Interviewer: One glutamate stands out on this target, the YtkA-like domain-containing protein from *Tumebacillus*: it is an acid on a mostly greasy strand, and the nanobody crowds around it. Let's put both chains down before numbering anything.
Target sequence: MKRMLWLIPALAALALTGCGSQKTEPLPAKPAVPTIVFATNPTPLHVNQEGSLTATVTVNTDPVKQATVEFEIWGDSDAANHEKLPAASDDNGHYSIKKTFAKADIYHVTIHTTTRDVHTMPTVEFQVAP
Starting nanobody, our first reference: QVQLQESGGGLVQPGGSLRLSCAASGLTFSYYAMGWFRQAPGKEREFVAMISGSGSITDYADSVKGRFTISRDNGKNTVYLQMDSLKPEDTAVYYCAATPVSSSDMRPPSFYDSWGQGTQVTVSS
What holds that glutamate?

Designer: It is the target's E125. Binder residues S52, S54 and S56 in CDR2 hydrogen-bond to it through their side chains, and G53 and S54 through their backbones. In CDR3, S102, S103 and S104 line up along target strand residues I36 to F38, while Y31 in CDR1 rests on target P44 and Q127. Both the structures and the binding outcomes we discuss are calculated; none has been measured.

Interviewer: Start with CDR3. S104→P would impair recognition of the target. True?

Designer: True, recognition is predicted to be impaired, so the reference stays. S104 pairs with target I36 through its backbone, hydrogen-bonds to I36's backbone through its side chain, and touches I36 and P122. P104 keeps only P122. Proline's side chain has no hydroxyl to bond with, which probably contributes.

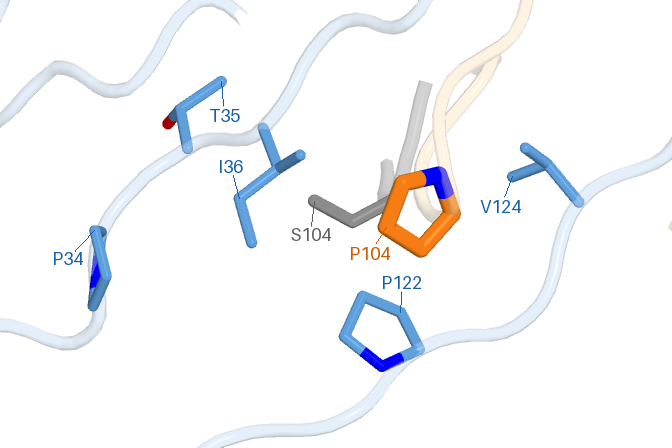
Close-up of S104→P near target I36 and P122, with the old side chain gray, the new one orange and the target's residues blue. These views use one predicted model apiece and draw its polar contacts as dashes; the description keeps to bonds found in a majority of the models.

Interviewer: I'm tempted to drop the candidate pairing I57→V with F111→Y. Would that mean missing a better binder?

Designer: No, drop it; binding is predicted to decline sharply, and the reference is unchanged. I57 sits against target V124 and F111 against V37, but the model finds no trustworthy placement for this candidate. Both substitutions are modest, so the contacts don't explain the size of the fall, and the pair doesn't show which one matters.

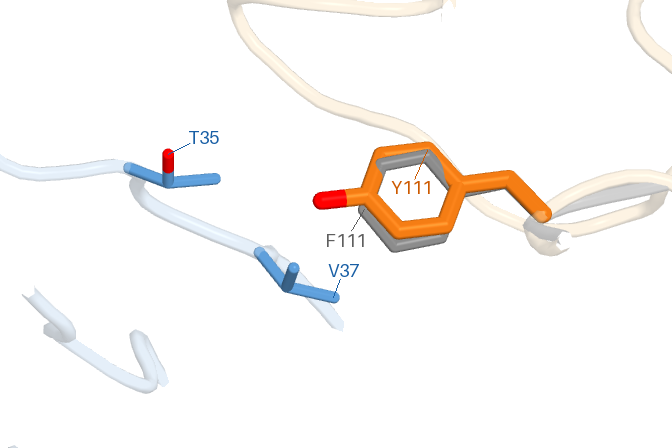
Close-up of F111→Y, laid onto the earlier design's pose, near target T35 and V37.

Interviewer: Would S56→F together with S104→D help or hurt the interaction with the target?

Designer: Hurt, and badly, by the model's estimate; the reference holds. No reliable interface emerges. Phenylalanine cannot replace the side-chain hydrogen bond from S56 to target E125, which may be part of the problem. D104 also puts a charge where S104 met I36 and P122, and the two effects can't be separated.

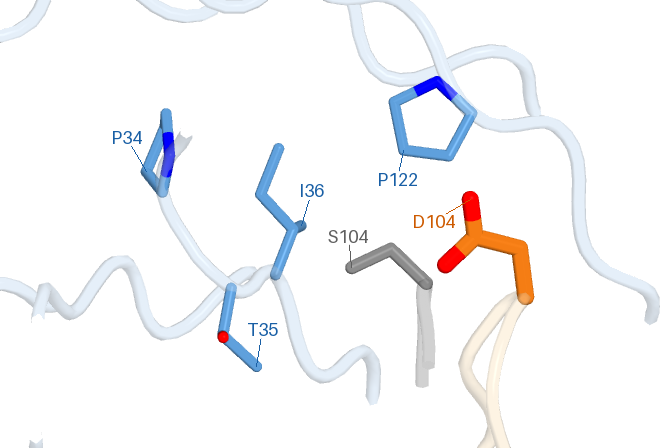
Close-up of S104→D near target I36 and P122.

Interviewer: Now beside the glutamate: S52→K and G53→L. Does this variant bind the target more tightly than the reference does?

Designer: No, far less tightly, according to the predictions, and the reference remains. S52 bonds to E125 and rests on it, and G53 reaches it through its backbone; the variant yields no dependable pose. Lysine's positive charge might have been expected to suit E125, so the contacts leave this result unexplained.

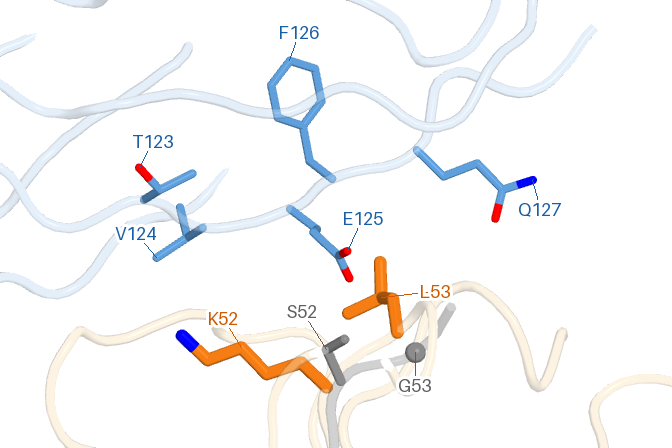
Close-up of S52→K and G53→L near target E125, F126 and Q127.

Interviewer: G53→L again, now with V101→T and S102→V. This trio would impair recognition of the target. True?

Designer: Not true; predicted recognition stays steady, though the reference isn't replaced. L53 keeps its backbone bond to E125 and adds packing on E125 and F126. V102 keeps its backbone pairing with F38 and packs on F38 and V124, but loses the serine's side-chain bond to E125's backbone. T101 gives up a marginal touch on V37, and S30 loses its bond to Q127. Added greasy contact may offset the lost polar ones.

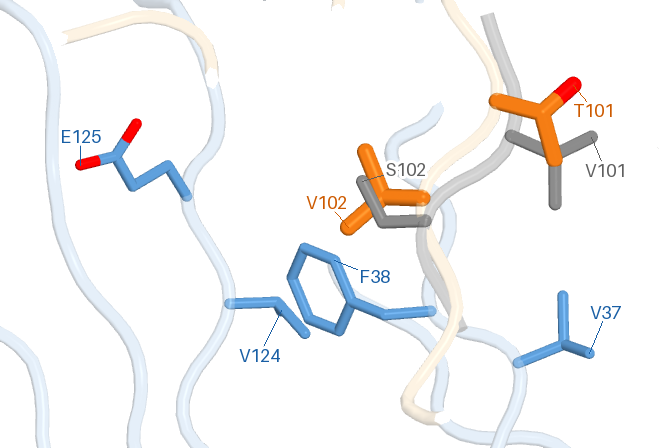
Close-up of V101→T and S102→V near target V37, F38 and V124.

Interviewer: I'm tempted to drop S54→Y with F111→E from the panel. Would that mean missing a better binder?

Designer: No, drop it; a large loss of binding is predicted, and the reference stands. S54 bonds to E125 through both backbone and side chain and touches I106, while F111 packs on V37. No convincing interface is modelled for the variant. A charged glutamate is a poor match for greasy V37, a plausible factor, but Y54 could be equally responsible.

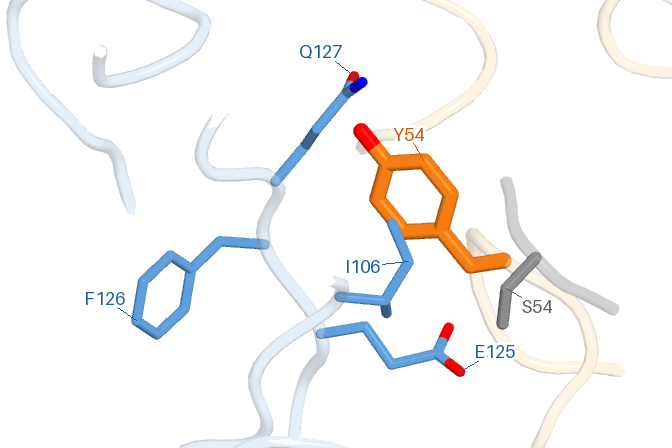
Close-up of S54→Y near target I106, E125 and F126.

Interviewer: Would G53→L, S102→V and S104→P, all in one candidate, help or hurt the interaction with the target?

Designer: Help, the model predicts, and this candidate becomes the reference. L53 packs on E125, F126 and Q127 while keeping its backbone bond. V102 packs on F38, E125 and F126, and P104 on I36, P122 and V124. The hydrogen bonds of S102 and S104 are gone, and S103 now bonds to F38's backbone. Broader greasy packing may outweigh those losses. S104→P looked harmful alone, so the credit belongs to the combination.

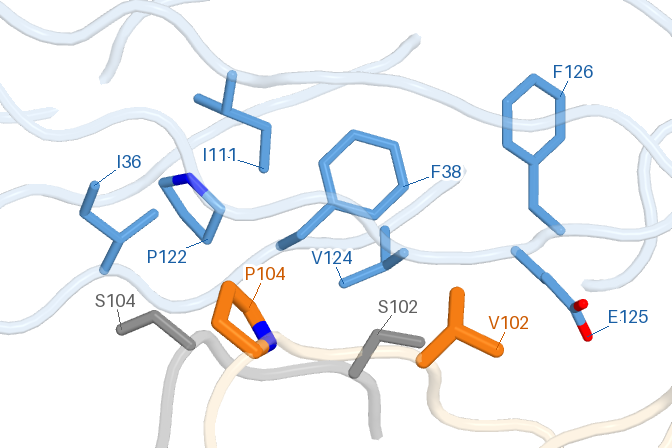
Close-up of S102→V and S104→P near target F38, P122, V124 and F126.

Interviewer: From that new reference, does the Y31→G, S54→M variant bind the target more tightly?

Designer: No, much less tightly, on the computed ranking, so the reference stays. Y31 now packs on P44, Q127 and A129; G31 has no side chain to do so and makes no steady contact. M54 keeps its backbone bond to E125 but swaps the side-chain bond for packing. The whole pose shifts as well, so neither substitution can be blamed alone.

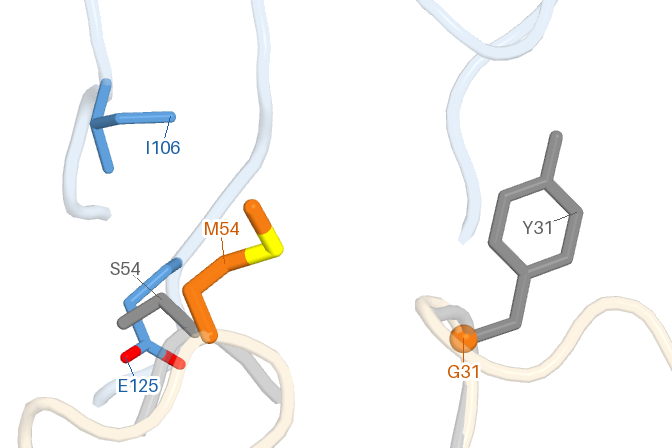
Close-up of Y31→G and S54→M, with the old binder laid onto the new pose, near target I106 and E125.

Interviewer: P100→L would impair recognition of the target. True?

Designer: Not true; recognition is predicted to improve, and L100 is carried forward in a new reference. Oddly, P100 packs on target T43 while L100 only grazes it. S52 gains packing on E125, but the contacts don't really account for the improvement.

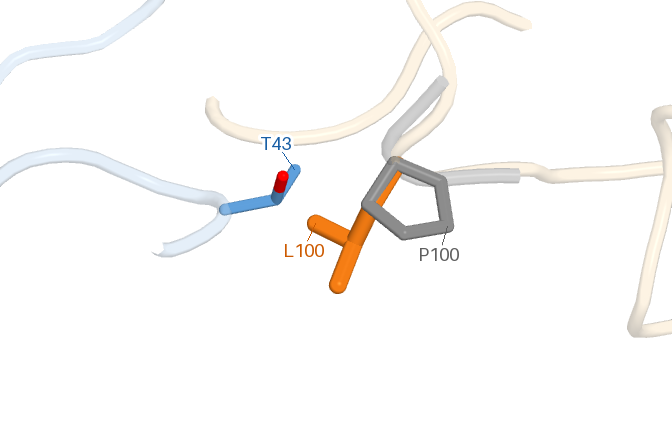
Close-up of P100→L near target T43.

Interviewer: I'm tempted to drop D105→N. Would that mean missing a better binder?

Designer: No, it is predicted to bind about the same, and the reference keeps D105. Neither residue makes steady contact with the target, so removing this negative charge probably has little to act on.

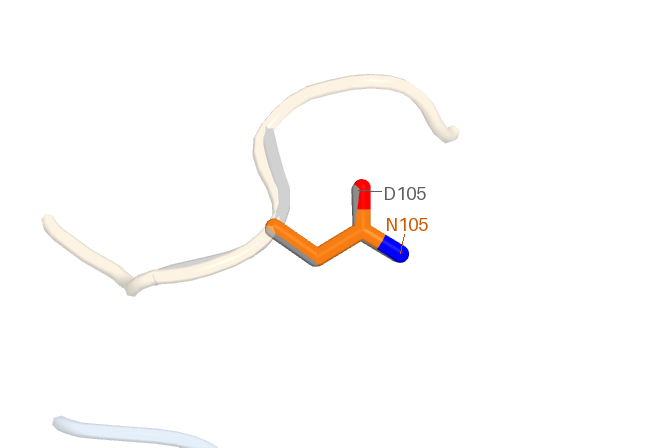
Close-up of D105→N, with no target residue close enough to be drawn.

Interviewer: Would Y31→D with S103→N help or hurt the interaction with the target?

Designer: Hurt, with a large predicted drop; the reference is kept. D31 holds on to Q127 but loses P44 and A129, perhaps because a small charged side chain can't replace a broad aromatic one. N103 keeps the bond to F38's backbone and adds V37, yet V102 loses F126. The pair leaves each share of the damage unknown.

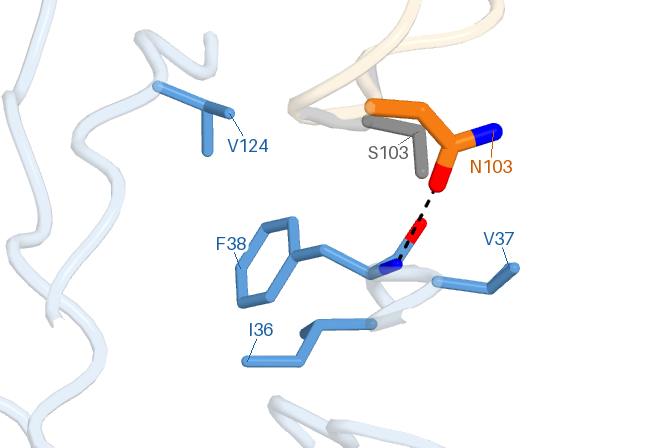
Close-up of S103→N near target V37 and F38.

Interviewer: Does the S103→N, P104→A variant bind the target more tightly than the reference does?

Designer: No, far less tightly, the predictions say, and the reference stands. This time N103 packs on V37 but loses its bond to F38's backbone. A104 keeps P122 and drops I36 and V124, as might be expected of a smaller side chain. V102 trades E125 and F126 for V124. Again, the two substitutions aren't separated.

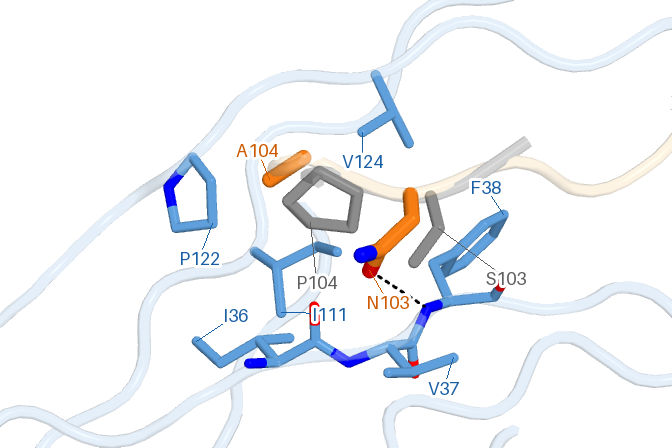
Close-up of S103→N and P104→A near target I36, V37, F38 and P122.

Interviewer: S54→N plus I57→V would impair recognition of the target. True?

Designer: True, recognition is predicted to be severely impaired, and the reference doesn't change. S54's bonds to E125 and I57's packing on V124 have no reliable counterpart in the variant. Asparagine can still hydrogen-bond and valine is still greasy, so the contacts don't tell us why.

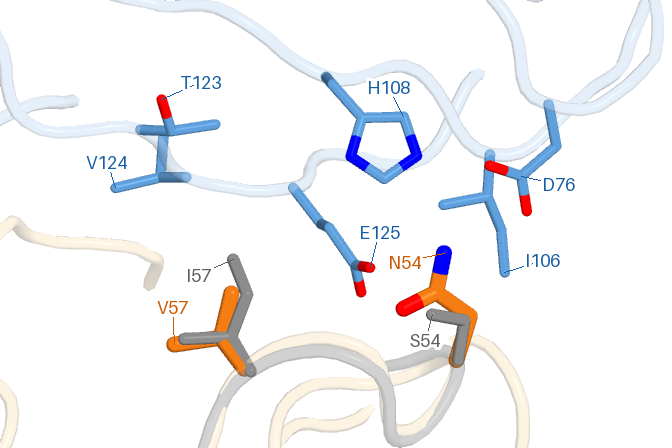
Close-up of S54→N and I57→V, laid onto the earlier design's pose, near target I106, V124 and E125.

Interviewer: F111→Y returns, this time with A33→L. I'm tempted to drop the pair. Would that mean missing a better binder?

Designer: Yes, keep it; better binding is predicted, and both substitutions enter the reference. Yet position 33 makes no steady target contact before or after, and Y111 merely brushes V37. The interface doesn't explain the gain, and neither substitution can claim it. F111→Y also sat in a failing pair earlier, so its partners or background seem to matter.

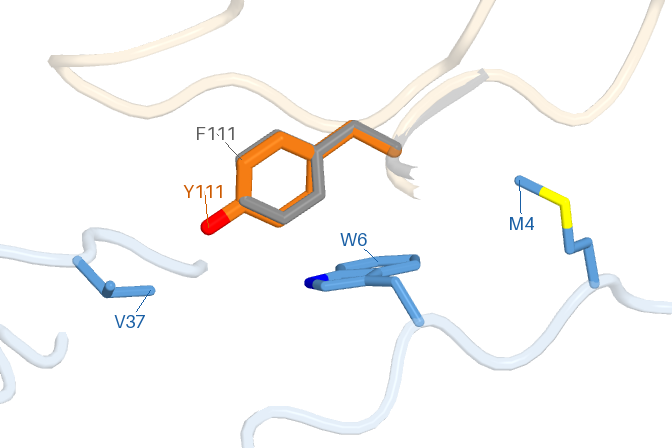
Close-up of F111→Y, with the old binder laid onto the new pose, near target V37.

Interviewer: Would S110→K help or hurt the interaction with the target?

Designer: Neither, really, as far as the model can tell, and S110 stays in the reference. Neither side chain makes steady contact. Y31 loses its packing on P44, but the predicted ranking barely registers it.

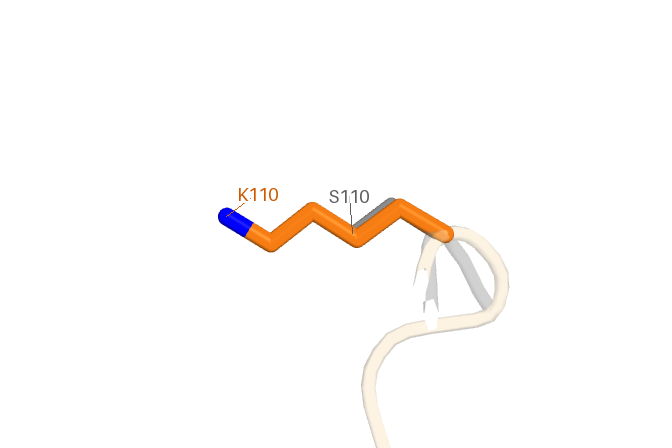
Close-up of S110→K, with no target residue close enough to be drawn.

Interviewer: Does the L53→Y, S103→R, Y112→K variant bind the target more tightly than the reference does?

Designer: No, much less tightly, by prediction, so the reference stays. L53 packs on I106, F126 and Q127, and S103 bonds to F38's backbone; Y112 makes no steady contact. The variant has no credible modelled interface. Bulky, charged arginine in place of a small serine may be hard to fit, but three simultaneous substitutions leave the cause open.

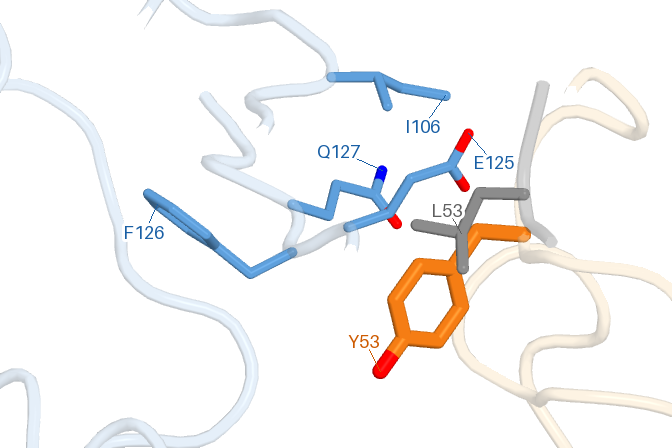
Close-up of L53→Y near target I106, E125, F126 and Q127.

Interviewer: S103→R again, now with S52→P. That would impair recognition of the target. True?

Designer: True, a severe impairment is predicted, and the reference is retained. P52 can't supply the side-chain hydrogen bond S52 gives E125, a likely handicap. R103 replaces the serine that bonds to F38's backbone. No trustworthy pose results, and the blame can't be divided.

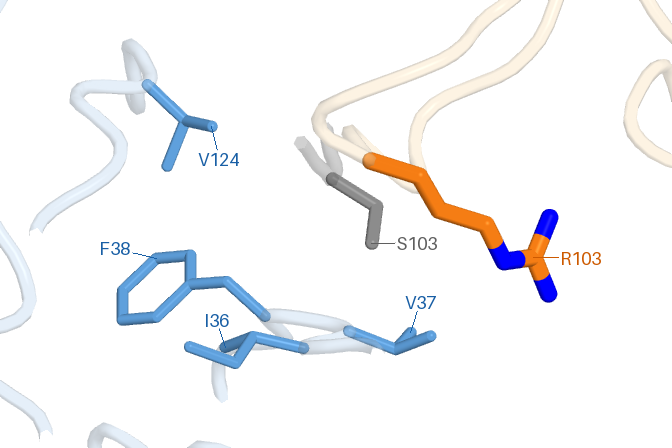
Close-up of S103→R near target V37, F38 and V124.

Interviewer: I'm tempted to drop Y31→L, L53→E and S54→G together. Would that mean missing a better binder?

Designer: No, drop it; binding is predicted to collapse, and the reference survives intact. An acid at position 53 would sit near the target's own acid, E125, so repulsion is a reasonable suspicion. The variant also gives up Y31's aromatic ring and S54's side-chain bond to E125. With no dependable pose, the three can't be ranked.

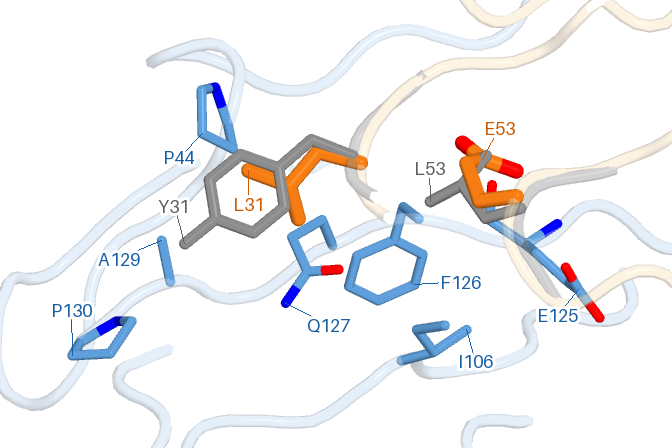
Close-up of Y31→L and L53→E, laid onto the earlier design's pose, near target P44, E125, F126 and A129.

Interviewer: So which design finishes as the overall best?

Designer: The reference carrying A33→L, G53→L, P100→L, S102→V, S104→P and F111→Y. It is predicted to bind far better than the starting nanobody.
Final design: QVQLQESGGGLVQPGGSLRLSCAASGLTFSYYLMGWFRQAPGKEREFVAMISLSGSITDYADSVKGRFTISRDNGKNTVYLQMDSLKPEDTAVYYCAATLVVSPDMRPPSYYDSWGQGTQVTVSS

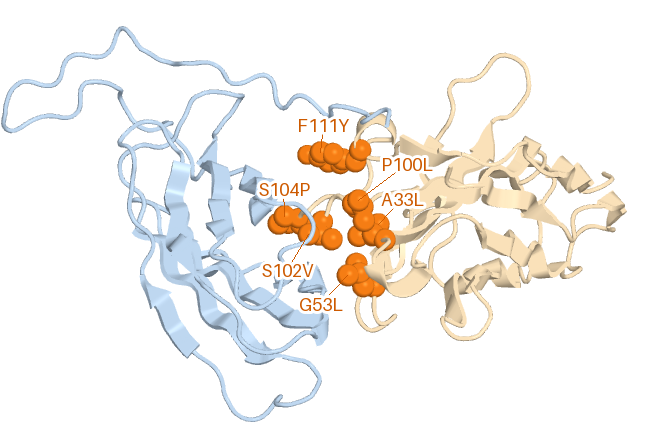
The whole final complex, with the target pale blue, the binder pale orange and the side chains that differ from the start shown as orange spheres.

Interviewer: What, then, does this target want from a binder?

Designer: Around E125, the predictions favor small, polar serines at binder positions 52, 54 and 56. Every replacement tried there came in a failing candidate, though always with a partner. Beside them, position 53 suits leucine, which packs on I106, F126 and Q127 while its backbone holds E125; tyrosine and glutamate there appeared only in failures. Isoleucine at 57 packs on T123 and V124, and valine fell short in both pairs that tried it.

Along I36 to F38, the predictions favor valine at 102 and proline at 104 for greasy packing, but as a set with L53, since P104 alone did worse. Between them, S103 should stay small and able to hydrogen-bond to F38's backbone; asparagine and arginine appeared only in losing combinations. At 31, keep the aromatic tyrosine over P44, Q127 and A129: glycine, aspartate and leucine all featured in failures.

Positions 105 and 110 look tolerant, and the benefits at 33, 100 and 111 remain unexplained by contacts. Above all, be wary of adding an acid near E125, or charge against the greasy strand, though no trial isolates either effect.